Minibinder design against a cyanobacterial TIGR03792 family protein

A methionine on an accessible strand is the landmark of this site on the target, a cyanobacterial protein of the TIGR03792 family. Next to the strand lie a short loop and a helical surface rich in acidic residues. All structures and binding outcomes here are computational predictions, and none has been measured experimentally.

Target sequence: MTVVWASTPVNAEATRNPQPSMVIEWLKFRVEPAQRDRYLAVDDEIWTSALESYPGFLDKTTWLDPNHDDEVIFVIAWATREQWKAIPEADLEQINQRFDAALGFDYEMLESREFNVPAK

Starting 68-residue binder: QPETAFERALEFFVEVLRTSYEDLQRAVARARRDGSEDAIDAVRRAARALANRVRQMLFRLRDLLNDQ

The predicted pose of the binder on its target:
Amino acid sequence: MTVVWASTPVNAEATRNPQPSMVIEWLKFRVEPAQRDRYLAVDDEIWTSALESYPGFLDKTTWLDPNHDDEVIFVIAWATREQWKAIPEADLEQINQRFDAALGFDYEMLESREFNVPAK
Amino acid sequence: QPETAFERALEFFVEVLRTSYEDLQRAVARARRDGSEDAIDAVRRAARALANRVRQMLFRLRDLLNDQ
């Protein structure tokens, strides 16, 4: 699955009205290769499902690097950085705990980055 | 004002880390009483959970500092 934000039209009215830029949340994790499919299934069931309910969530795509079978990259599109950062930290920690409990094996958070997506 | 958001995030993560550390301590205590594979696996998971929370805190605090 790819980031679907590319289909959002940029028109003259949108260009004249200042609005926050779309932002990508880019996450990288390490997980044992044998557990990677299970990791992705539980992530979709718990993290993606939870994030879909928050204002500004647009899409989440998974990237797998063929040179690193122990890595997973998530690419999450948010309509605005403000909406993304407005998610209460306590909500995120609650989801974290549900995820860790459901997963049953360890994984490593490696990196968290963000990228602005220029309006077309 | 930006320091206030940073201070609030820091205080929240201190509580998260304290709780995570306490979970690790309980897992270690269990493993010392019961050397079972399940008890040792629980230590490994608790230790990784704590490490993940430290990284989440650092990334979040970095983002707040960059907003200033």
């Amino acid at each position: 699955m790819t980031v679907v934000w590319a289909s959002t039209p940029v028109n003259a009215e949108a260009t004249r009205n200042p609005q926050p830029s779309m932002v990508i949340e880019w996450l990288k994790f390490r997980v044992e290769p044998a557990q990677r499919d299970r990791y992705l299934a539980v992530d979709d069931e718990i993290w993606t499902s939870a994030l879909e309910s928050y204002p500004g969530f647009l899409d989440k795509t998974t990237w797998l690097d063929p040179n690193h079978d122990d890595e997973v990259i998530f690419v999450i599109a948010w309509a605005t950085r403000e909406q993304w950062k407005a998610i209460p930290e306590a909500d995120l920690e609650q989801i974290n705990q549900r995820f860790d409990a459901a997963l049953g094996f360890d994984y490593e958070m490696l990196e968290s980055r963000e990228f602005n997506v220029p309006a077309k | 004002q930006p320091e206030t958001a940073f201070e609030r995030a820091l205080e929240f993560f201190v509580e998260v880390l304290r709780t995570s550390y306490e979970d690790l301590q309980r897992a270690v205590a269990r493993a010392r009483r019961d050397g079972s594979e399940d008890a040792i696996d629980a230590v490994r998971r608790a230790a990784r959970a704590l490490a993940n929370r430290v990284r989440q805190m650092l990334f979040r605090l970095r983002d707040l500092l960059n907003d200033q």

The binder's second helix runs across the target's methionine, M109, and supplies most of the contacts, while its first helix rests on target E89, A90 and E93. Changes always refer to the binder. Each mutant is made from, and compared with, the parent, meaning the best design so far.

1. F13Y/R53I alters both helices. F13, in the first, lies against target E89; R53, in the second, rests on target N96 and forms salt bridges with E93 and D100. The mutant is strongly disfavored by the calculation. No reliable pose emerges, possibly because isoleucine cannot pair with the acids, though the two changes are not separated here.

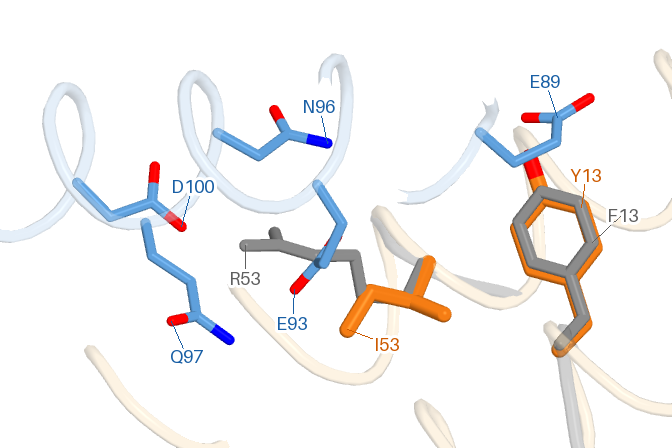
R53I and F13Y laid onto the parent's pose near target E89, E93, N96 and D100, with old side chains gray, new ones orange and target residues blue. In every panel, a dashed line is a polar contact in that particular model; the text follows the consensus of the predictions, so the two can differ.

2. A49Q lengthens a second-helix residue that only grazes target D100. Predicted binding is unchanged, and the starting design remains the parent. The glutamine settles against D100, but this added contact apparently brings little.

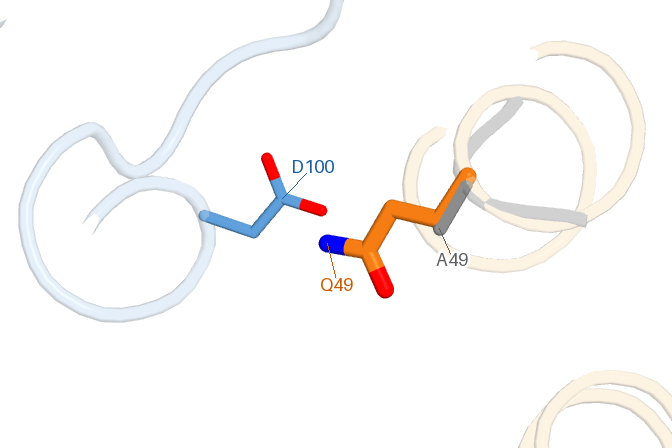
A49Q beside target D100.

3. F12H/F13Y makes neighboring first-helix rings more polar. F12 covers target E89, A90 and E93, and F13 touches E89. Predicted affinity decreases. H12 keeps E89 and A90 and hydrogen-bonds to the E89 backbone, but loses E93, while Y13 hardly reaches E89. The new bond probably does not repay the thinner packing.

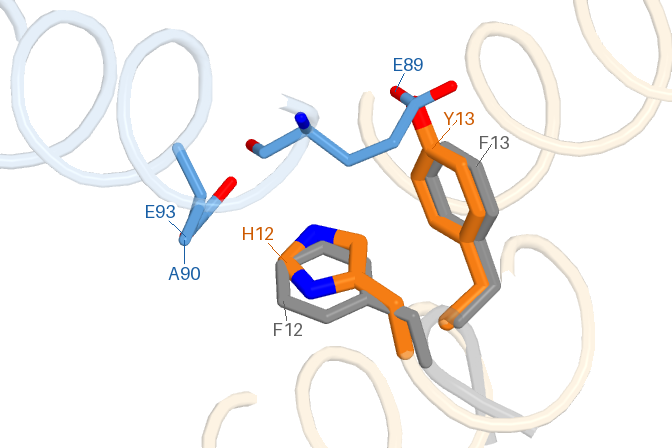
F12H and F13Y with target E89, A90 and E93.

4. R48A/R55K replaces two second-helix arginines. R48 lies along target D106, Y107 and E108, and R55 hydrogen-bonds to the backbone of target M109. The pair is predicted to improve binding, and this mutant becomes the parent. A48 touches only D106, while K55 keeps the backbone bond, packs against M109 and gains a salt bridge with E108. Binder R60 also picks up a hydrogen bond to the backbone of target K85. The lysine's fit is a plausible cause, but removing the bulky R48 may also contribute.

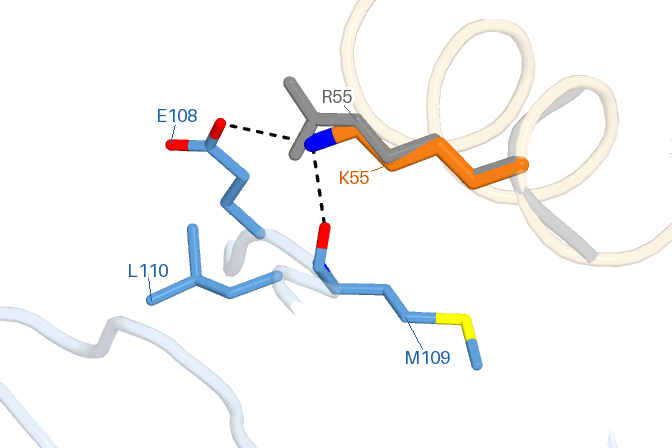
R55K with target E108, M109 and L110.

5. R53V/F59I puts two branched side chains into the second helix. R53 bridges target E93 and D100, and F59 spreads over M109, E111 and S112 on the target strand. Predicted binding is greatly reduced, and the complex cannot be modelled with confidence. Loss of the charge, loss of the ring and valine's poor fit to helices could each play a part.

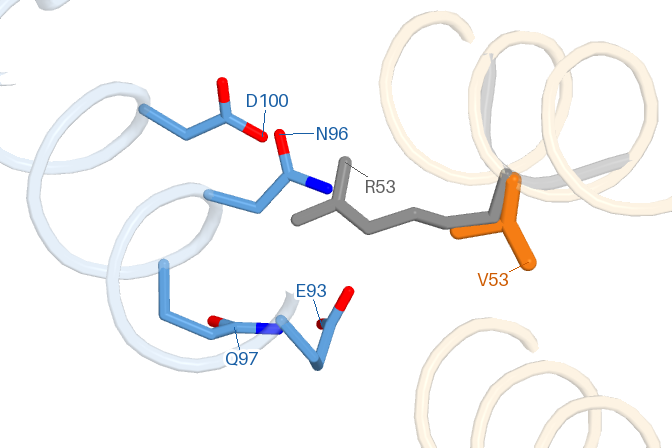
R53V superimposed on the parent's pose, near target E93, N96, Q97 and D100.

6. F13I/D63E changes the ring on target E89 and a second-helix aspartate that pairs with target K85, close to the like-charged E114. The calculation heavily disfavors this mutant. I13 has no lasting contact, and E63 keeps both the salt bridge and the repulsion. Binder F59 gains target L110, but binder R44 and R45 leave the target's G104–D106 loop. This suggests that the binder shifts as a whole, with either change potentially responsible.

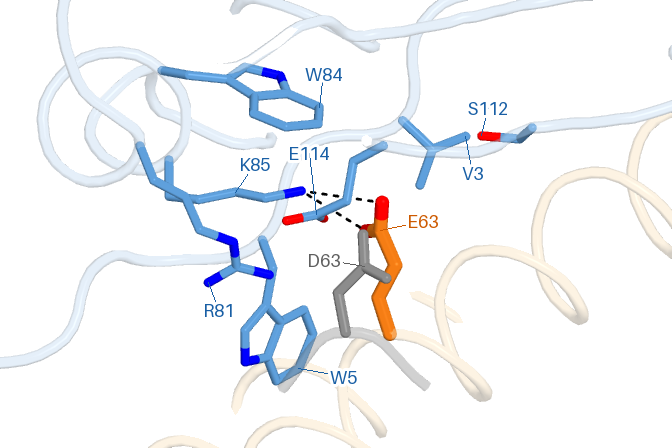
D63E among target residues including R81, W84, K85 and E114.

7. R45I replaces a second-helix arginine resting on G104 and F105 of the target loop. Predicted affinity increases, and the change is carried forward with R48A/R55K. I45 packs against F105, and neighboring binder R44 now forms a salt bridge with target D106. A compact nonpolar side chain likely suits the phenyl ring and may leave R44 better placed to meet the acid.

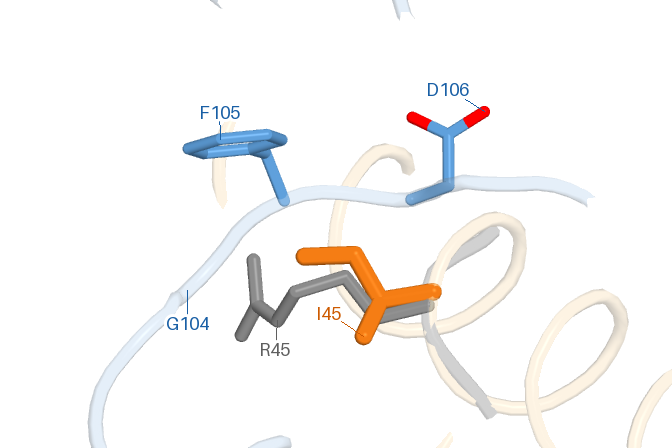
R45I next to target G104, F105 and D106.

8. R53Y exchanges the arginine at target E93, N96 and D100 for an aromatic residue. It is expected to reduce affinity sharply. No dependable pose is found, so the new contacts are unknown. This single change isolates position 53 and suggests that bulk and a hydroxyl cannot stand in for a positive charge between the acids.

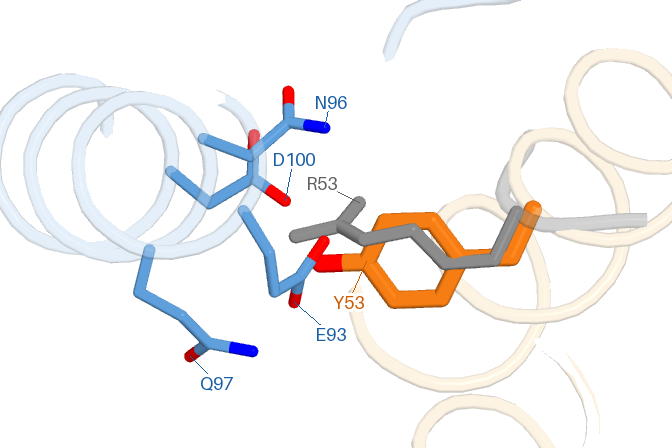
R53Y laid onto the parent's pose, with target E93, N96, Q97 and D100.

9. F12V/K55M alters the ring over target E89, A90 and E93 and the lysine that engages target E108 and M109. The combination is predicted to impair binding. V12 reaches only E89; M55 still lies against M109 but lacks the salt bridge and backbone hydrogen bond. Both positions lose interactions, so the cost may be shared.

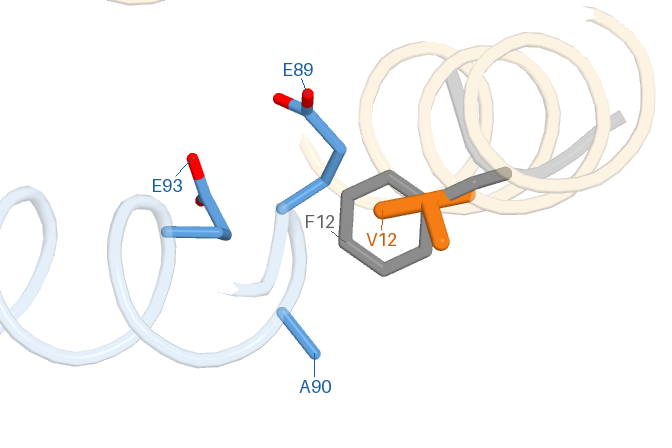
F12V with target E89, A90 and E93.

10. N52F replaces a second-helix asparagine that hydrogen-bonds to the backbone of target Y107 and M109. Predicted affinity decreases steeply, and the binder has no trustworthy placement. A small amide can both donate to and accept from a strand's backbone, whereas a phenyl ring cannot and probably crowds it.

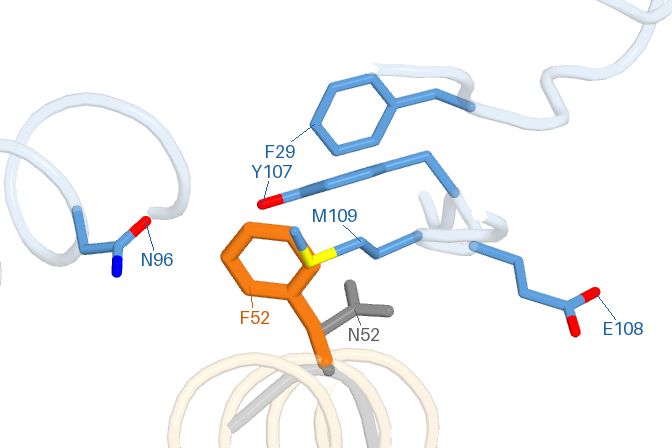
N52F overlaid on the parent's pose, near target F29, N96, Y107, E108 and M109.

11. F12V/R60G shrinks the ring on target E89, A90 and E93 and removes a second-helix arginine that pairs with E89, near target K85. The result is a large reduction in predicted binding. V12 again touches only E89, and G60 makes no stable contact. The drop exceeds that of F12V/K55M, which hints that R60G is costly, through the lost salt bridge or glycine's tendency to loosen helices.

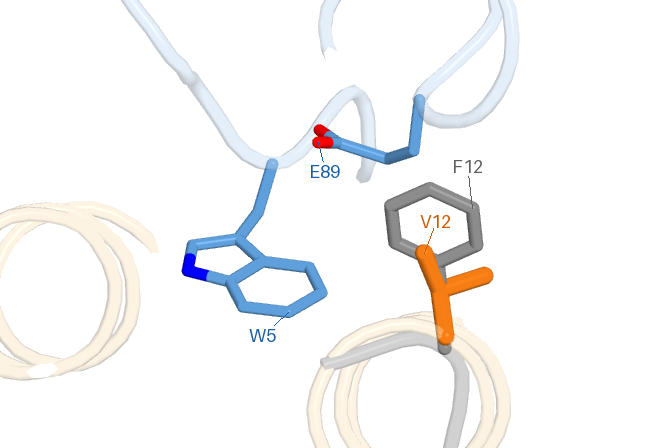
F12V, with the parent binder laid onto the new pose, near target W5 and E89.

12. V16H/K55E changes a first-helix valine that sits on target E93 and reverses the charge of the lysine paired with target E108. This is predicted to impair binding severely. The pose is too uncertain to read, but E55 would be expected to repel E108, and histidine may fit poorly in the valine's space.

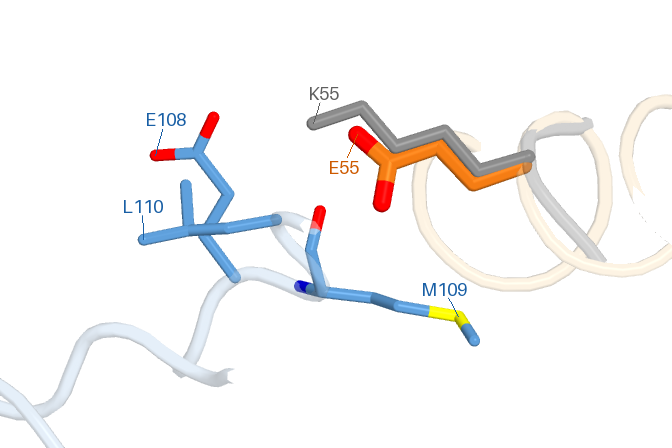
K55E placed on the parent's pose beside target E108, M109 and L110.

13. D34E extends a first-helix acid that has no regular contact with the target. Predicted binding stays about the same, and the parent is kept. E34 also stays clear of the target, which likely explains the indifference.

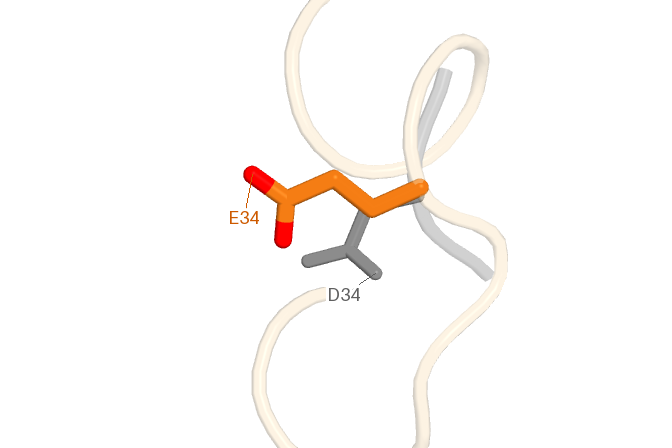
D34E, with no target residue near enough to draw.

14. A49Q is now made in the parent carrying R45I/R48A/R55K, where the alanine still just brushes target D100. The calculation neither favors nor disfavors it, and A49 stays. Glutamine again rests on D100, suggesting that simply filling this gap is worth little in either background.

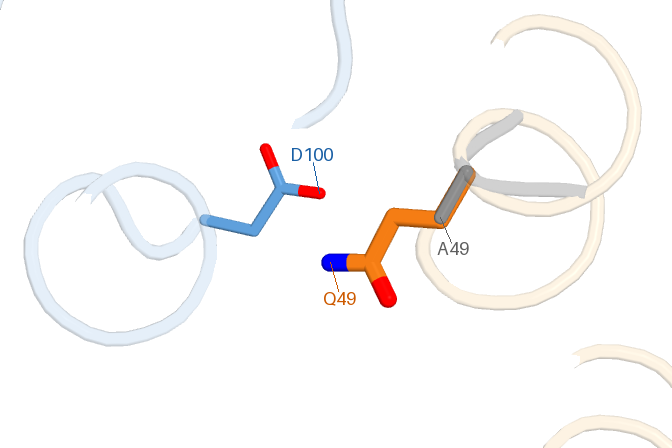
A49Q and target D100.

15. F12Y/R53S adds a hydroxyl to the ring on target E89, A90 and E93 and shortens the residue bridging target E93 and D100. A large decrease in affinity is predicted. Y12 loses E93, and S53 has no sustained contact. Binder F13 and R60 also stop packing against E89, and binder Q56 loses its hydrogen bond to target N96. Given R53Y, the missing arginine is the likelier cause, although F12Y may add to it.

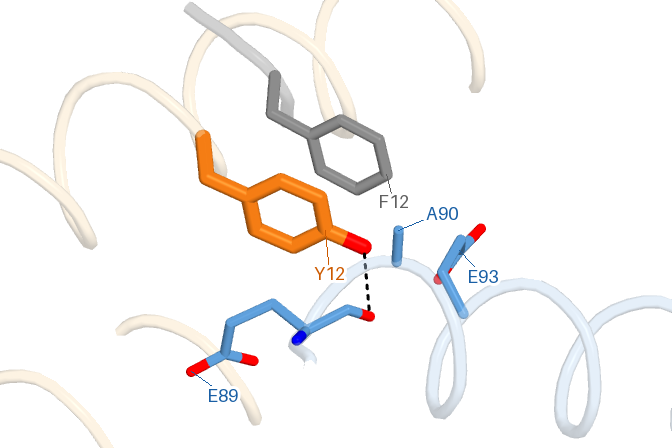
F12Y against target E89, A90 and E93.

16. E11S removes a first-helix charge that makes no consistent target contact. Predicted affinity is essentially unaltered, so E11 is retained. The serine does not engage the target either, and the position seems to matter little to the interface.

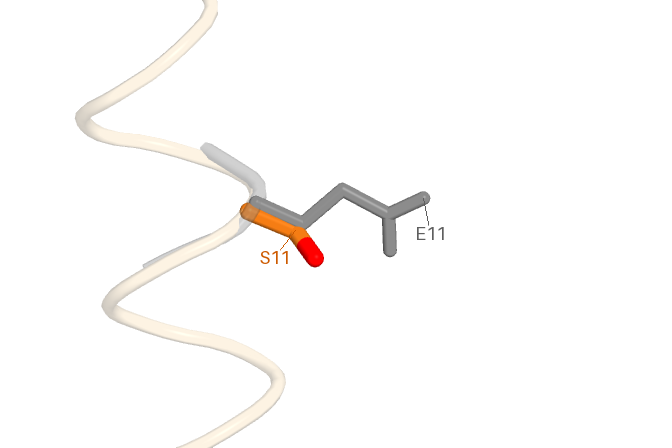
E11S, with no target residue within drawing range.

17. A48M/R53Q enlarges the alanine touching target D106 and puts a neutral amide in place of the arginine at target E93 and D100. The mutant is expected to reduce affinity greatly. M48 reaches target D106, Y107 and E108, as the original arginine did. Q53 hydrogen-bonds to E93 but cannot form salt bridges, while binder F13 loses target E89 and binder Q56 loses its bond to target N96. These last losses also accompany R53S, so R53 may help seat the surrounding interface, though a cost from M48 is not excluded.

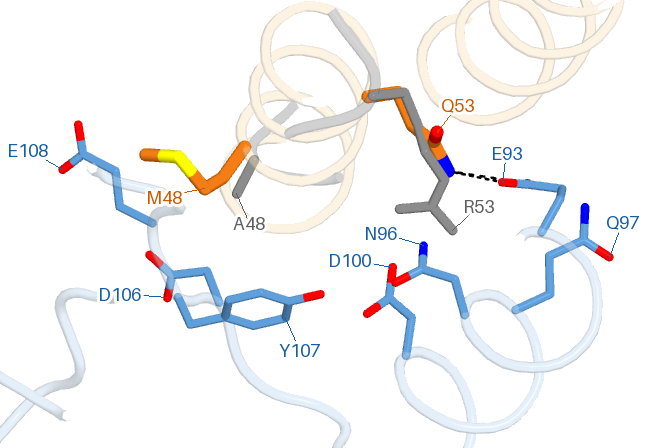
R53Q and A48M with target E93, N96, D100, D106, Y107 and E108.

18. F13Y, on its own, adds a hydroxyl to the ring against target E89. Predicted binding is unchanged, and the parent stands. Y13 hydrogen-bonds to E89, apparently an even trade for packing. Although the parent differs, this points to R53I and F12H as the more likely sources of the losses in mutants 1 and 3.

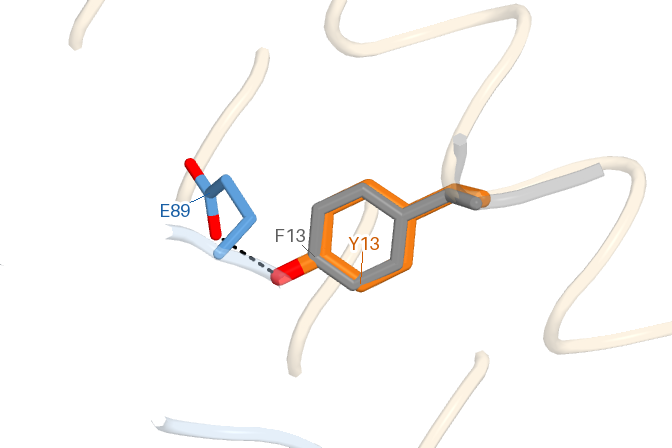
F13Y beside target E89.

The best design overall is mutant 7, which carries R45I/R48A/R55K. The calculation strongly favors it over the starting binder, and its interface is modelled with confidence.

Final sequence: QPETAFERALEFFVEVLRTSYEDLQRAVARARRDGSEDAIDAVRIAAAALANRVKQMLFRLRDLLNDQ

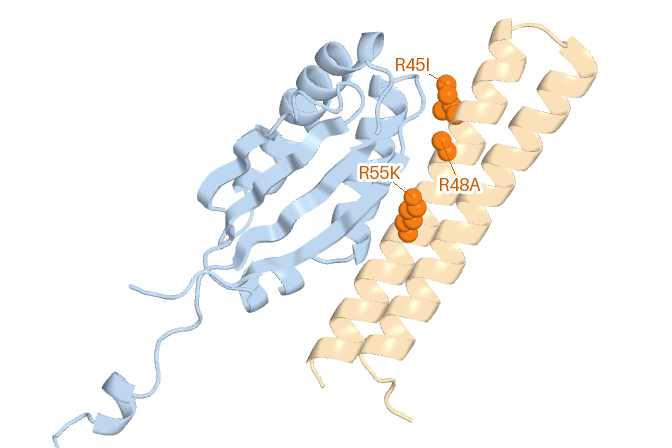
The final complex, with the target pale blue, the binder pale orange and the side chains of R45I, R48A and R55K as orange spheres.

The predictions favor a binder whose second helix meets the target's acids with positive charges and its strand backbone with hydrogen bonds. The clearest preferences are arginine at binder position 53, between target E93 and D100, and a small amide at 52, against the backbone of target Y107 and M109. At the target loop, nonpolar isoleucine at binder 45 is preferred to arginine on F105, with binder R44 pairing with target D106. Alanine at 48 and lysine at 55 are favored together, the lysine reaching target E108 and M109.

Support for the binder's packing residues F12, V16 and F59, and for R60 and D63 opposite target E89 and K85, comes only from paired changes, but it favors keeping them. Binder Q56, R62 and D67 make polar contacts whose value is untested. Tyrosine at 13, glutamine at 49 and the changes tried at 11 and 34 are tolerated without predicted gain. The calculations argue most directly against a neutral residue at 53 or a bulky ring at 52 and, less certainly, against shrinking F12 or giving up the positive charges at 55 and 60.